# Nanobody variants against a bacterial glycine cleavage system H protein

Target, glycine cleavage system H protein: MSENQYYYTTSHECFSLEGQTATVSITEYAVDQLGEITFVQLPEVGRELSKGESFGEIESVKTVSELYAPVSGKVVAINSELDAQPELVNDDSLKLGWMLKIELSQPDEVSQCMDQAAYQEYLDGLS

Starting nanobody binder, numbered sequentially: EVQLVESGGGLVQAGGSLRLSCAASGFTISNYDVTWYRQAPGKEREWVAAINPVGNTNYADSVKGRFTISRDNSKNTVYLQMNSLKPEDTAVYYCNVDVFPEVGKKESYWGQGTQVTVSS

Co-folded model of the target and the binder:
């Protein structure tokens, strides 16, 4: 029995882990703030990312925003469906709207991330 | 205006201790990740330690067990307690905060740094 444990960053990206591979999305909070998603620009497979580095951009009817790597590692997959269907991010940001998979190079960085309860507490403090 | 001011650096003998402070004004430091970096002459800036809004901490392998990052919310300040100092810890130490005024819009703030010199 496994439930996906999600880890969250202060920049509103989140990920689940399977082994040493993180599947990265943006949080529902981020989607609510951005509104209708019209375009998602993702990096090439094989790109090396450092935690906090911009990996791409997301465009909504309101704005264009950067997407930041929640953990360091190598991009091993991207969700190519977002090219034609960026609204999948609105429909189901955590699953259908997944963005990229990172093979971790710095596993200890996971401990710096928040779990869901901590992330909610963080959001409450932003009010 | 957002401002970070590091202090607490100085000259210390190997094996000694120092406590660095990163005092923030213009924002509530506990709402953000706070990271200590260091830079020795001729080297790239090196990540050292970080503390997130809920108090989770992480450390570079080179400082684990010797350095402790902590936060005092009443003073809007983050600390780096450095014990068992070695000459290779000699560097300018910087604190950094990334704030997100809007989702996906990062603004990075850095202090001016505080020099730590560890003599052998």
């Amino acid at each position: 029995m496994s439930e996906n444990q999600y880890y969250y960053t202060t920049s509103h990206e989140c990920f689940s882990l399977e082994g040493q591979t993180a599947t990265v999305s943006i949080t529902e909070y981020a989607v609510d703030q951005l509104g209708e998603i019209t375009f998602v620009q993702l990096p090439e497979v094989g790109r090396e990312l450092s935690k906090g580095e911009s990996f791409g951009e997301i465009e909504s009817v309101k704005t264009v925003s950067e997407l930041y790597a929640p953990v360091s590692g190598k991009v091993v997959a991207i969700n190519s469906e977002l090219d034609a269907q960026p609204e999948l991010v609105n429909d189901d940001s955590l699953k259908l709207g997944w963005m990229l998979k990172i093979e971790l190079s710095q596993p200890d960085e996971v401990s710096q991330c928040m779990d869901q309860a901590a992330y909610q507490e963080y959001l409450d403090g932003l009010s | 205006e957002v401002q970070l001011v590091e202090s607490g650096g100085g000259l210390v003998q190997a094996g000694g201790s120092l406590r660095l402070s990163c005092a923030a004004s213009g924002f509530t430091i506990s709402n953000y990740d706070v990271t200590w970096y260091r830079q020795a002459p001729g080297k790239e800036r090196e990540w050292v330690a970080a503390i997130n809004p809920v108090g989770n901490t992480n450390y570079a392998d080179s400082v684990k067990g010797r350095f402790t990052i902590s936060r005092d919310n009443s003073k809007n300040t983050v600390y780096l307690q450095m014990n068992s100092l070695k000459p290779e810890d000699t560097a300018v130490y910087y604190c950094n905060v990334d704030v997100f005024p809007e989702v996906g819009k990062k603004e990075s703030y850095w202090g001016q740094g505080t020099q730590v010199t560890v003599s052998s």

All structures and outcomes here come from computed predictions rather than measurements.

## 1. V103L/G104V/K106R

In the binder's CDR3, V103 packed against target A30, Q33 and L34 and hydrogen-bonded through its backbone to S65. The backbone of G104 bonded to target E66 and Y68, while K106 also held Y68. Following V103L/G104V/K106R, the complex showed greatly impaired predicted binding. No reliable pose emerged. Replacing glycine with branched valine may have strained the closely bonded loop, though the mutations were not separated.

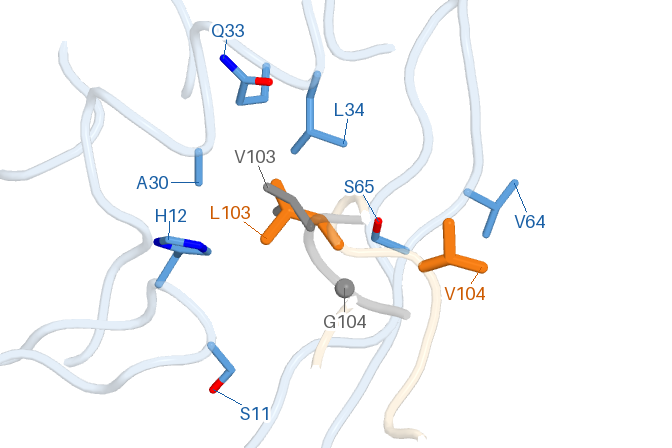
V103L/G104V near target A30, Q33, L34 and S65, with old side chains gray, new ones orange and target residues blue. The close-ups each come from a single predicted structure, whose polar contacts are dashed; only those that persist from model to model count as bonds in the text.

## 2. N58Y/F100Y/K106R

Binder N58, in CDR2, rested on target Q112. F100, in CDR3, packed against target T10, S11 and Y68, beside K106 on Y68. These mutations together seemed favorable to predicted binding, and the variant became the incumbent.

Y58 covered target S111 and Q112 and hydrogen-bonded to their backbones. Y100 kept the same partners, while R106 retained Y68 and added a bond to the target's G52 backbone. Longer polar side chains plausibly helped by reaching more backbone groups.

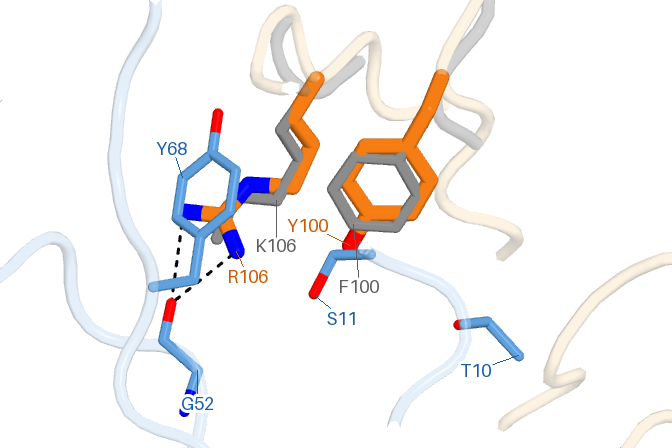
F100Y/K106R with target T10, S11, G52 and Y68.

## 3. I29L

Binder I29, in CDR1, had no steady target contact. Relative to the incumbent, I29L did not appreciably alter the predicted association. Leucine made no lasting contact either, so exchanging these hydrophobic isomers probably left the interface undisturbed.

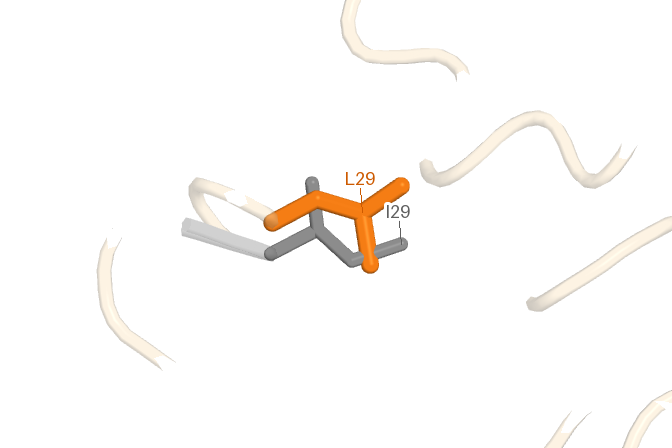
I29L, with no target residue close enough to draw.

## 4. K105H/S108T

In CDR3, binder K105 packed on target T63 and hydrogen-bonded to it and to the V64 backbone, while S108 had no steady partner. Following K105H/S108T, modelled binding was essentially unchanged, and neither mutation was kept. H105 preserved those bonds and added one to target S65, while T108 stayed unengaged. Histidine apparently could replace lysine as a hydrogen-bonding partner.

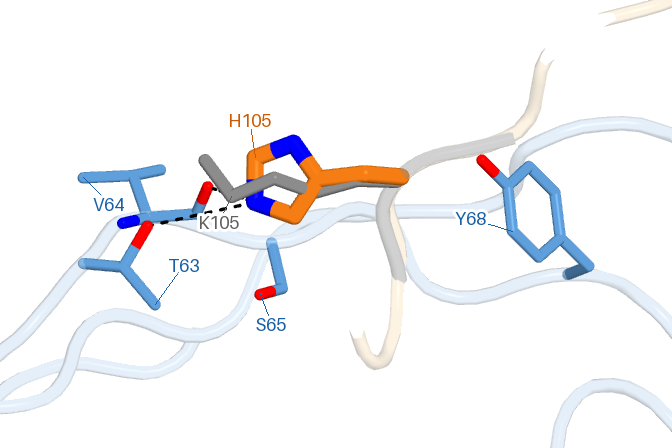
K105H with target T63, V64, S65 and Y68.

## 5. I29L/K105H

Binder I29 lay off the interface, while K105 engaged target T63 and V64. Placed in the incumbent, I29L/K105H seemed inconsequential for predicted binding and was not carried forward. L29 found no partner, and H105 again bonded to T63 and the V64 backbone, suggesting that lysine's full positive charge was dispensable.

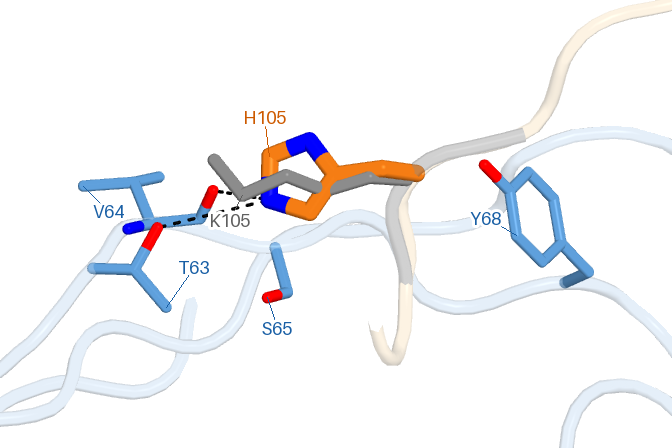
K105H beside target T63, V64, S65 and Y68.

## 6. S108T

Binder S108 made no persistent contact. Relative to the incumbent, S108T left the computed association about the same, so serine stayed. Threonine's extra methyl group found no steady partner. Elsewhere, binder N31 settled against target L126 without evident benefit.

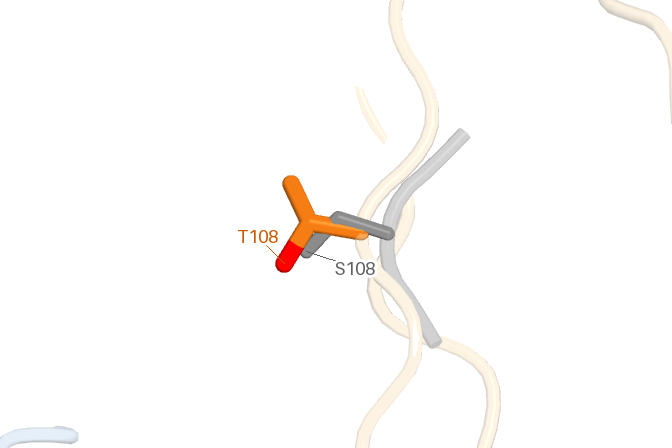
S108T, with no target residue within drawing range.

## 7. V54N/Y100H/K105T

Binder V54, in CDR2, packed against target M114 and A118. Y100 lay on target T10, S11 and Y68, and K105 bonded to T63 and V64. Following V54N/Y100H/K105T, predicted binding was severely impaired. The binder had no dependable placement. Making two packing residues more polar while shortening a hydrogen-bond donor may have weakened several anchors at once.

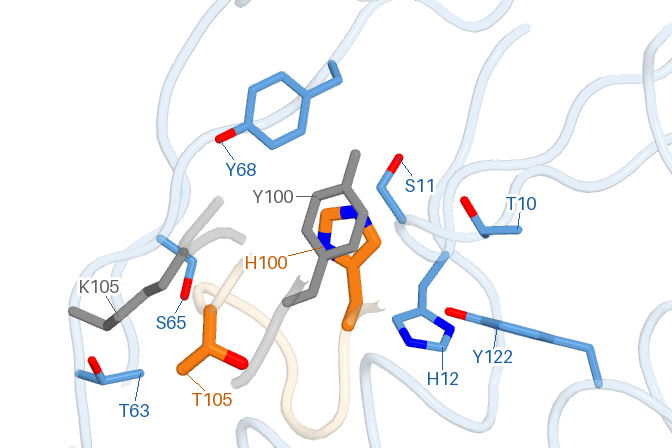
Y100H/K105T near target T10, S11, T63 and Y68.

## 8. N31S/Y58F/Y100N

Binder N31, in CDR1, only grazed target Y122 and G125. Y58 bonded to the target backbone at S111 and Q112, and Y100 packed on T10, S11 and Y68. This combination seemed highly unfavorable to predicted binding. No trustworthy pose was found. Losing the hydroxyl at 58 or the ring at 100 could each have contributed.

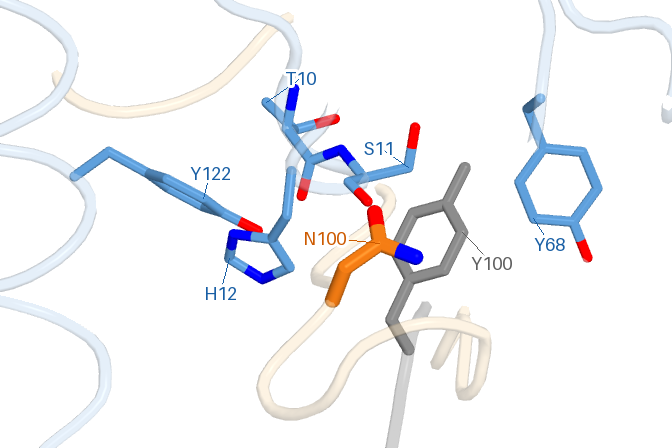
Y100N near target T10, S11, Y68 and Y122.

## 9. Y32H/K105H

Binder Y32, in CDR1, lacked a steady partner, while K105 held target T63 and V64. Relative to the incumbent, Y32H/K105H strengthened the predicted association, and both mutations were carried forward.

H105 kept the bonds to T63 and the V64 backbone, and H32 made no stable contact, so the contacts did not explain the gain. Because K105H had been neutral in other pairings, an indirect effect of H32, alone or with H105, was plausible.

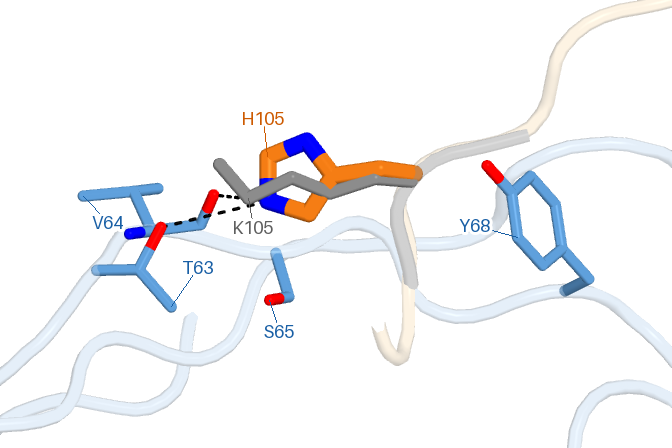
K105H alongside target T63, V64, S65 and Y68.

## 10. Y100F

In the new incumbent, binder Y100 packed against target S11 and Y68. Following Y100F, the complex showed practically unchanged predicted binding, and tyrosine stayed. Phenylalanine touched the same residues, suggesting that the ring did the work. The hydroxyl added here in variant 2 was therefore probably not the source of that gain.

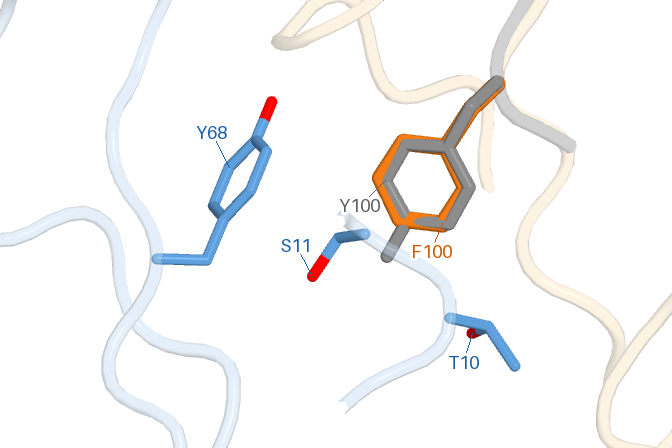
Y100F with target T10, S11 and Y68.

## 11. V54L

Binder V54 now nestled against A118, E121 and Y122 on a target helix. V54L seemed unfavorable to modelled binding and was dropped. Leucine retained only the A118 contact. Although also hydrophobic, it is longer and branches farther from the backbone, which probably fitted this surface less well.

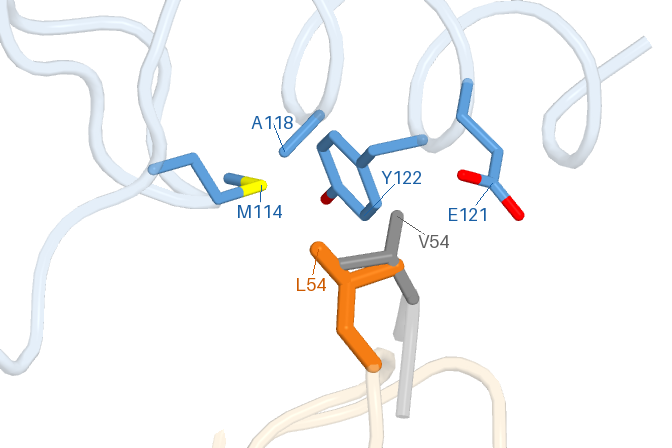
V54L with target M114, A118, E121 and Y122.

## 12. V54L/G104D

Binder V54 packed on that helix, while the G104 backbone bonded to target E66 and Y68. Relative to the incumbent, V54L/G104D sharply weakened the predicted association. No credible pose remained. The loss exceeded that of V54L alone, implicating G104D. As with valine earlier, a side chain may have crowded the backbone pairing, and aspartate could also have repelled target E66.

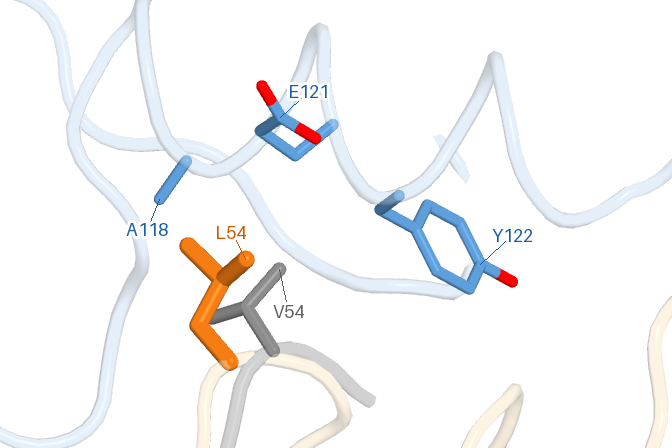
V54L near target A118, E121 and Y122.

## 13. Y100N/H105I

Binder Y100 rested on target S11 and Y68, and H105 bonded to T63 and the V64 backbone. Following Y100N/H105I, computed binding was heavily impaired. The complex could not be modelled with confidence. Asparagine lacks a ring for packing and isoleucine's side chain cannot hydrogen-bond, so either change might have been responsible.

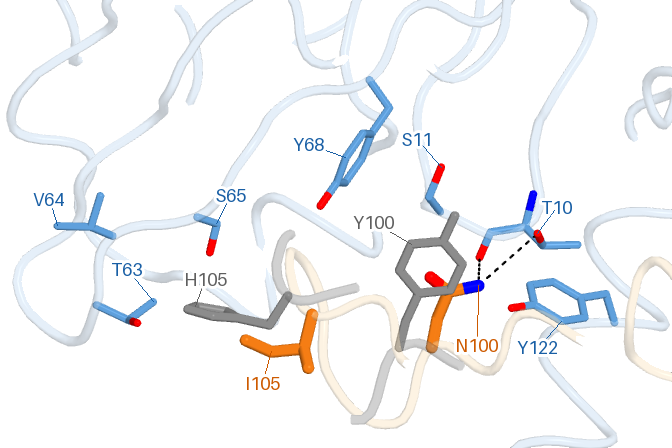
Y100N/H105I near target S11, T63, V64 and Y68.

## 14. D33L/Y100S/V103N

Binder D33, in CDR1, packed on and hydrogen-bonded to target T10. Y100 contacted target S11 and Y68, while V103 packed on A30, Q33 and L34. Together, these mutations seemed strongly unfavorable to predicted binding. The binder shifted to a different pose, with L33 against target D91 and D92 and neither S100 nor N103 steadily engaged. Removing a polar anchor and two packing groups probably left too little to hold the original orientation.

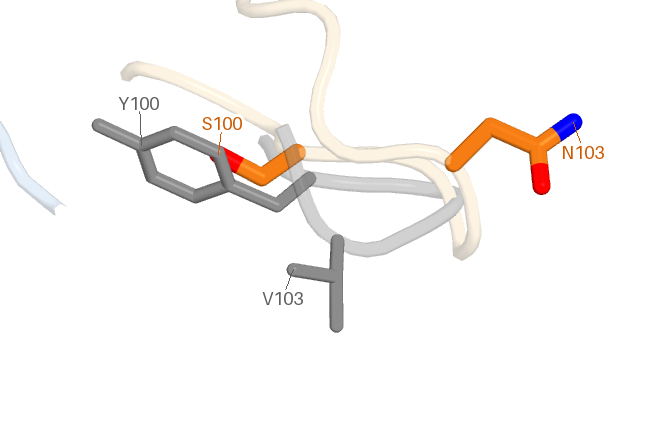
V103N/Y100S, with the old binder laid onto the new pose and no target residue close enough to draw.

## 15. T28S

Binder T28, in CDR1, had no steady target contact. Relative to the incumbent, T28S strengthened the predicted association, and this variant took its place. Serine made no lasting contact either, and binder D33 lost its packing on target T10. The contacts offered no explanation, though a subtle change in the loop was possible.

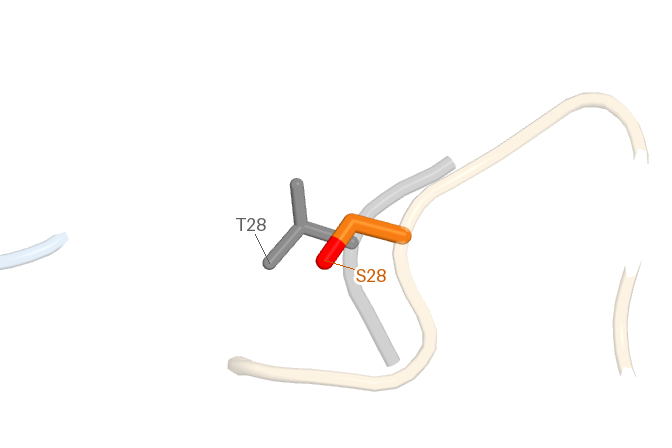
T28S, with no target residue near enough to show.

## 16. V54I/H105F

Binder V54 packed on target A118, E121 and Y122. H105 bonded to target T63, S65 and the V64 backbone, and also packed on S65. Following V54I/H105F, predicted binding was greatly impaired, and the incumbent stood. I54 lost Y122, while F105 merely brushed target V64 and Y68. Phenylalanine's ring lacks histidine's hydrogen-bonding nitrogens, a likely cost, though the larger residue at 54 may have shared the blame.

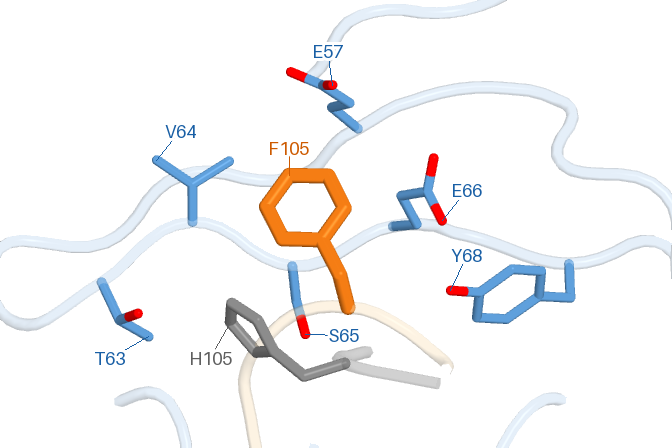
H105F with target T63, V64, S65 and Y68.

## The resulting design

The best design was variant 15, carrying T28S/Y32H/N58Y/F100Y/K105H/K106R. It had a confidently modelled interface and far better predicted binding than the start.

Final sequence: EVQLVESGGGLVQAGGSLRLSCAASGFSISNHDVTWYRQAPGKEREWVAAINPVGNTYYADSVKGRFTISRDNSKNTVYLQMNSLKPEDTAVYYCNVDVYPEVGHRESYWGQGTQVTVSS

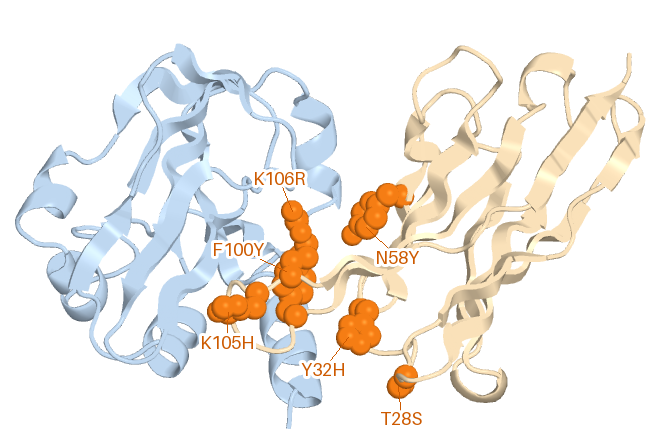
The final complex, with the target pale blue, the binder pale orange and side chains that differ from the start as orange spheres.

## What the predictions favor

CDR3 carried much of the interface. The predictions favored phenylalanine or tyrosine at binder position 100 against target S11 and Y68, valine at 103 against A30, Q33 and L34, and glycine at 104 for backbone pairing with E66. Position 105 suited a hydrogen-bond donor able to reach target T63 and V64, either histidine or lysine. Arginine at 106 reached the target's G52 backbone.

In CDR2, compact V54 fitted the target helix at A118, E121 and Y122, beside P53 on T10 and Y122, while Y58 covered S111 and Q112. Y58 and R106 arrived together, so their separate value remained unknown. In CDR1, D33 hydrogen-bonded to target T10, and S28 and H32 accompanied predicted gains without steady contacts.

The predictions argued against enlarging binder position 54, adding a side chain at 104, putting smaller polar residues at 100, or making 105 nonpolar. Only V54L was shown to be unfavorable on its own, and the other cautions were inferred from combined mutations.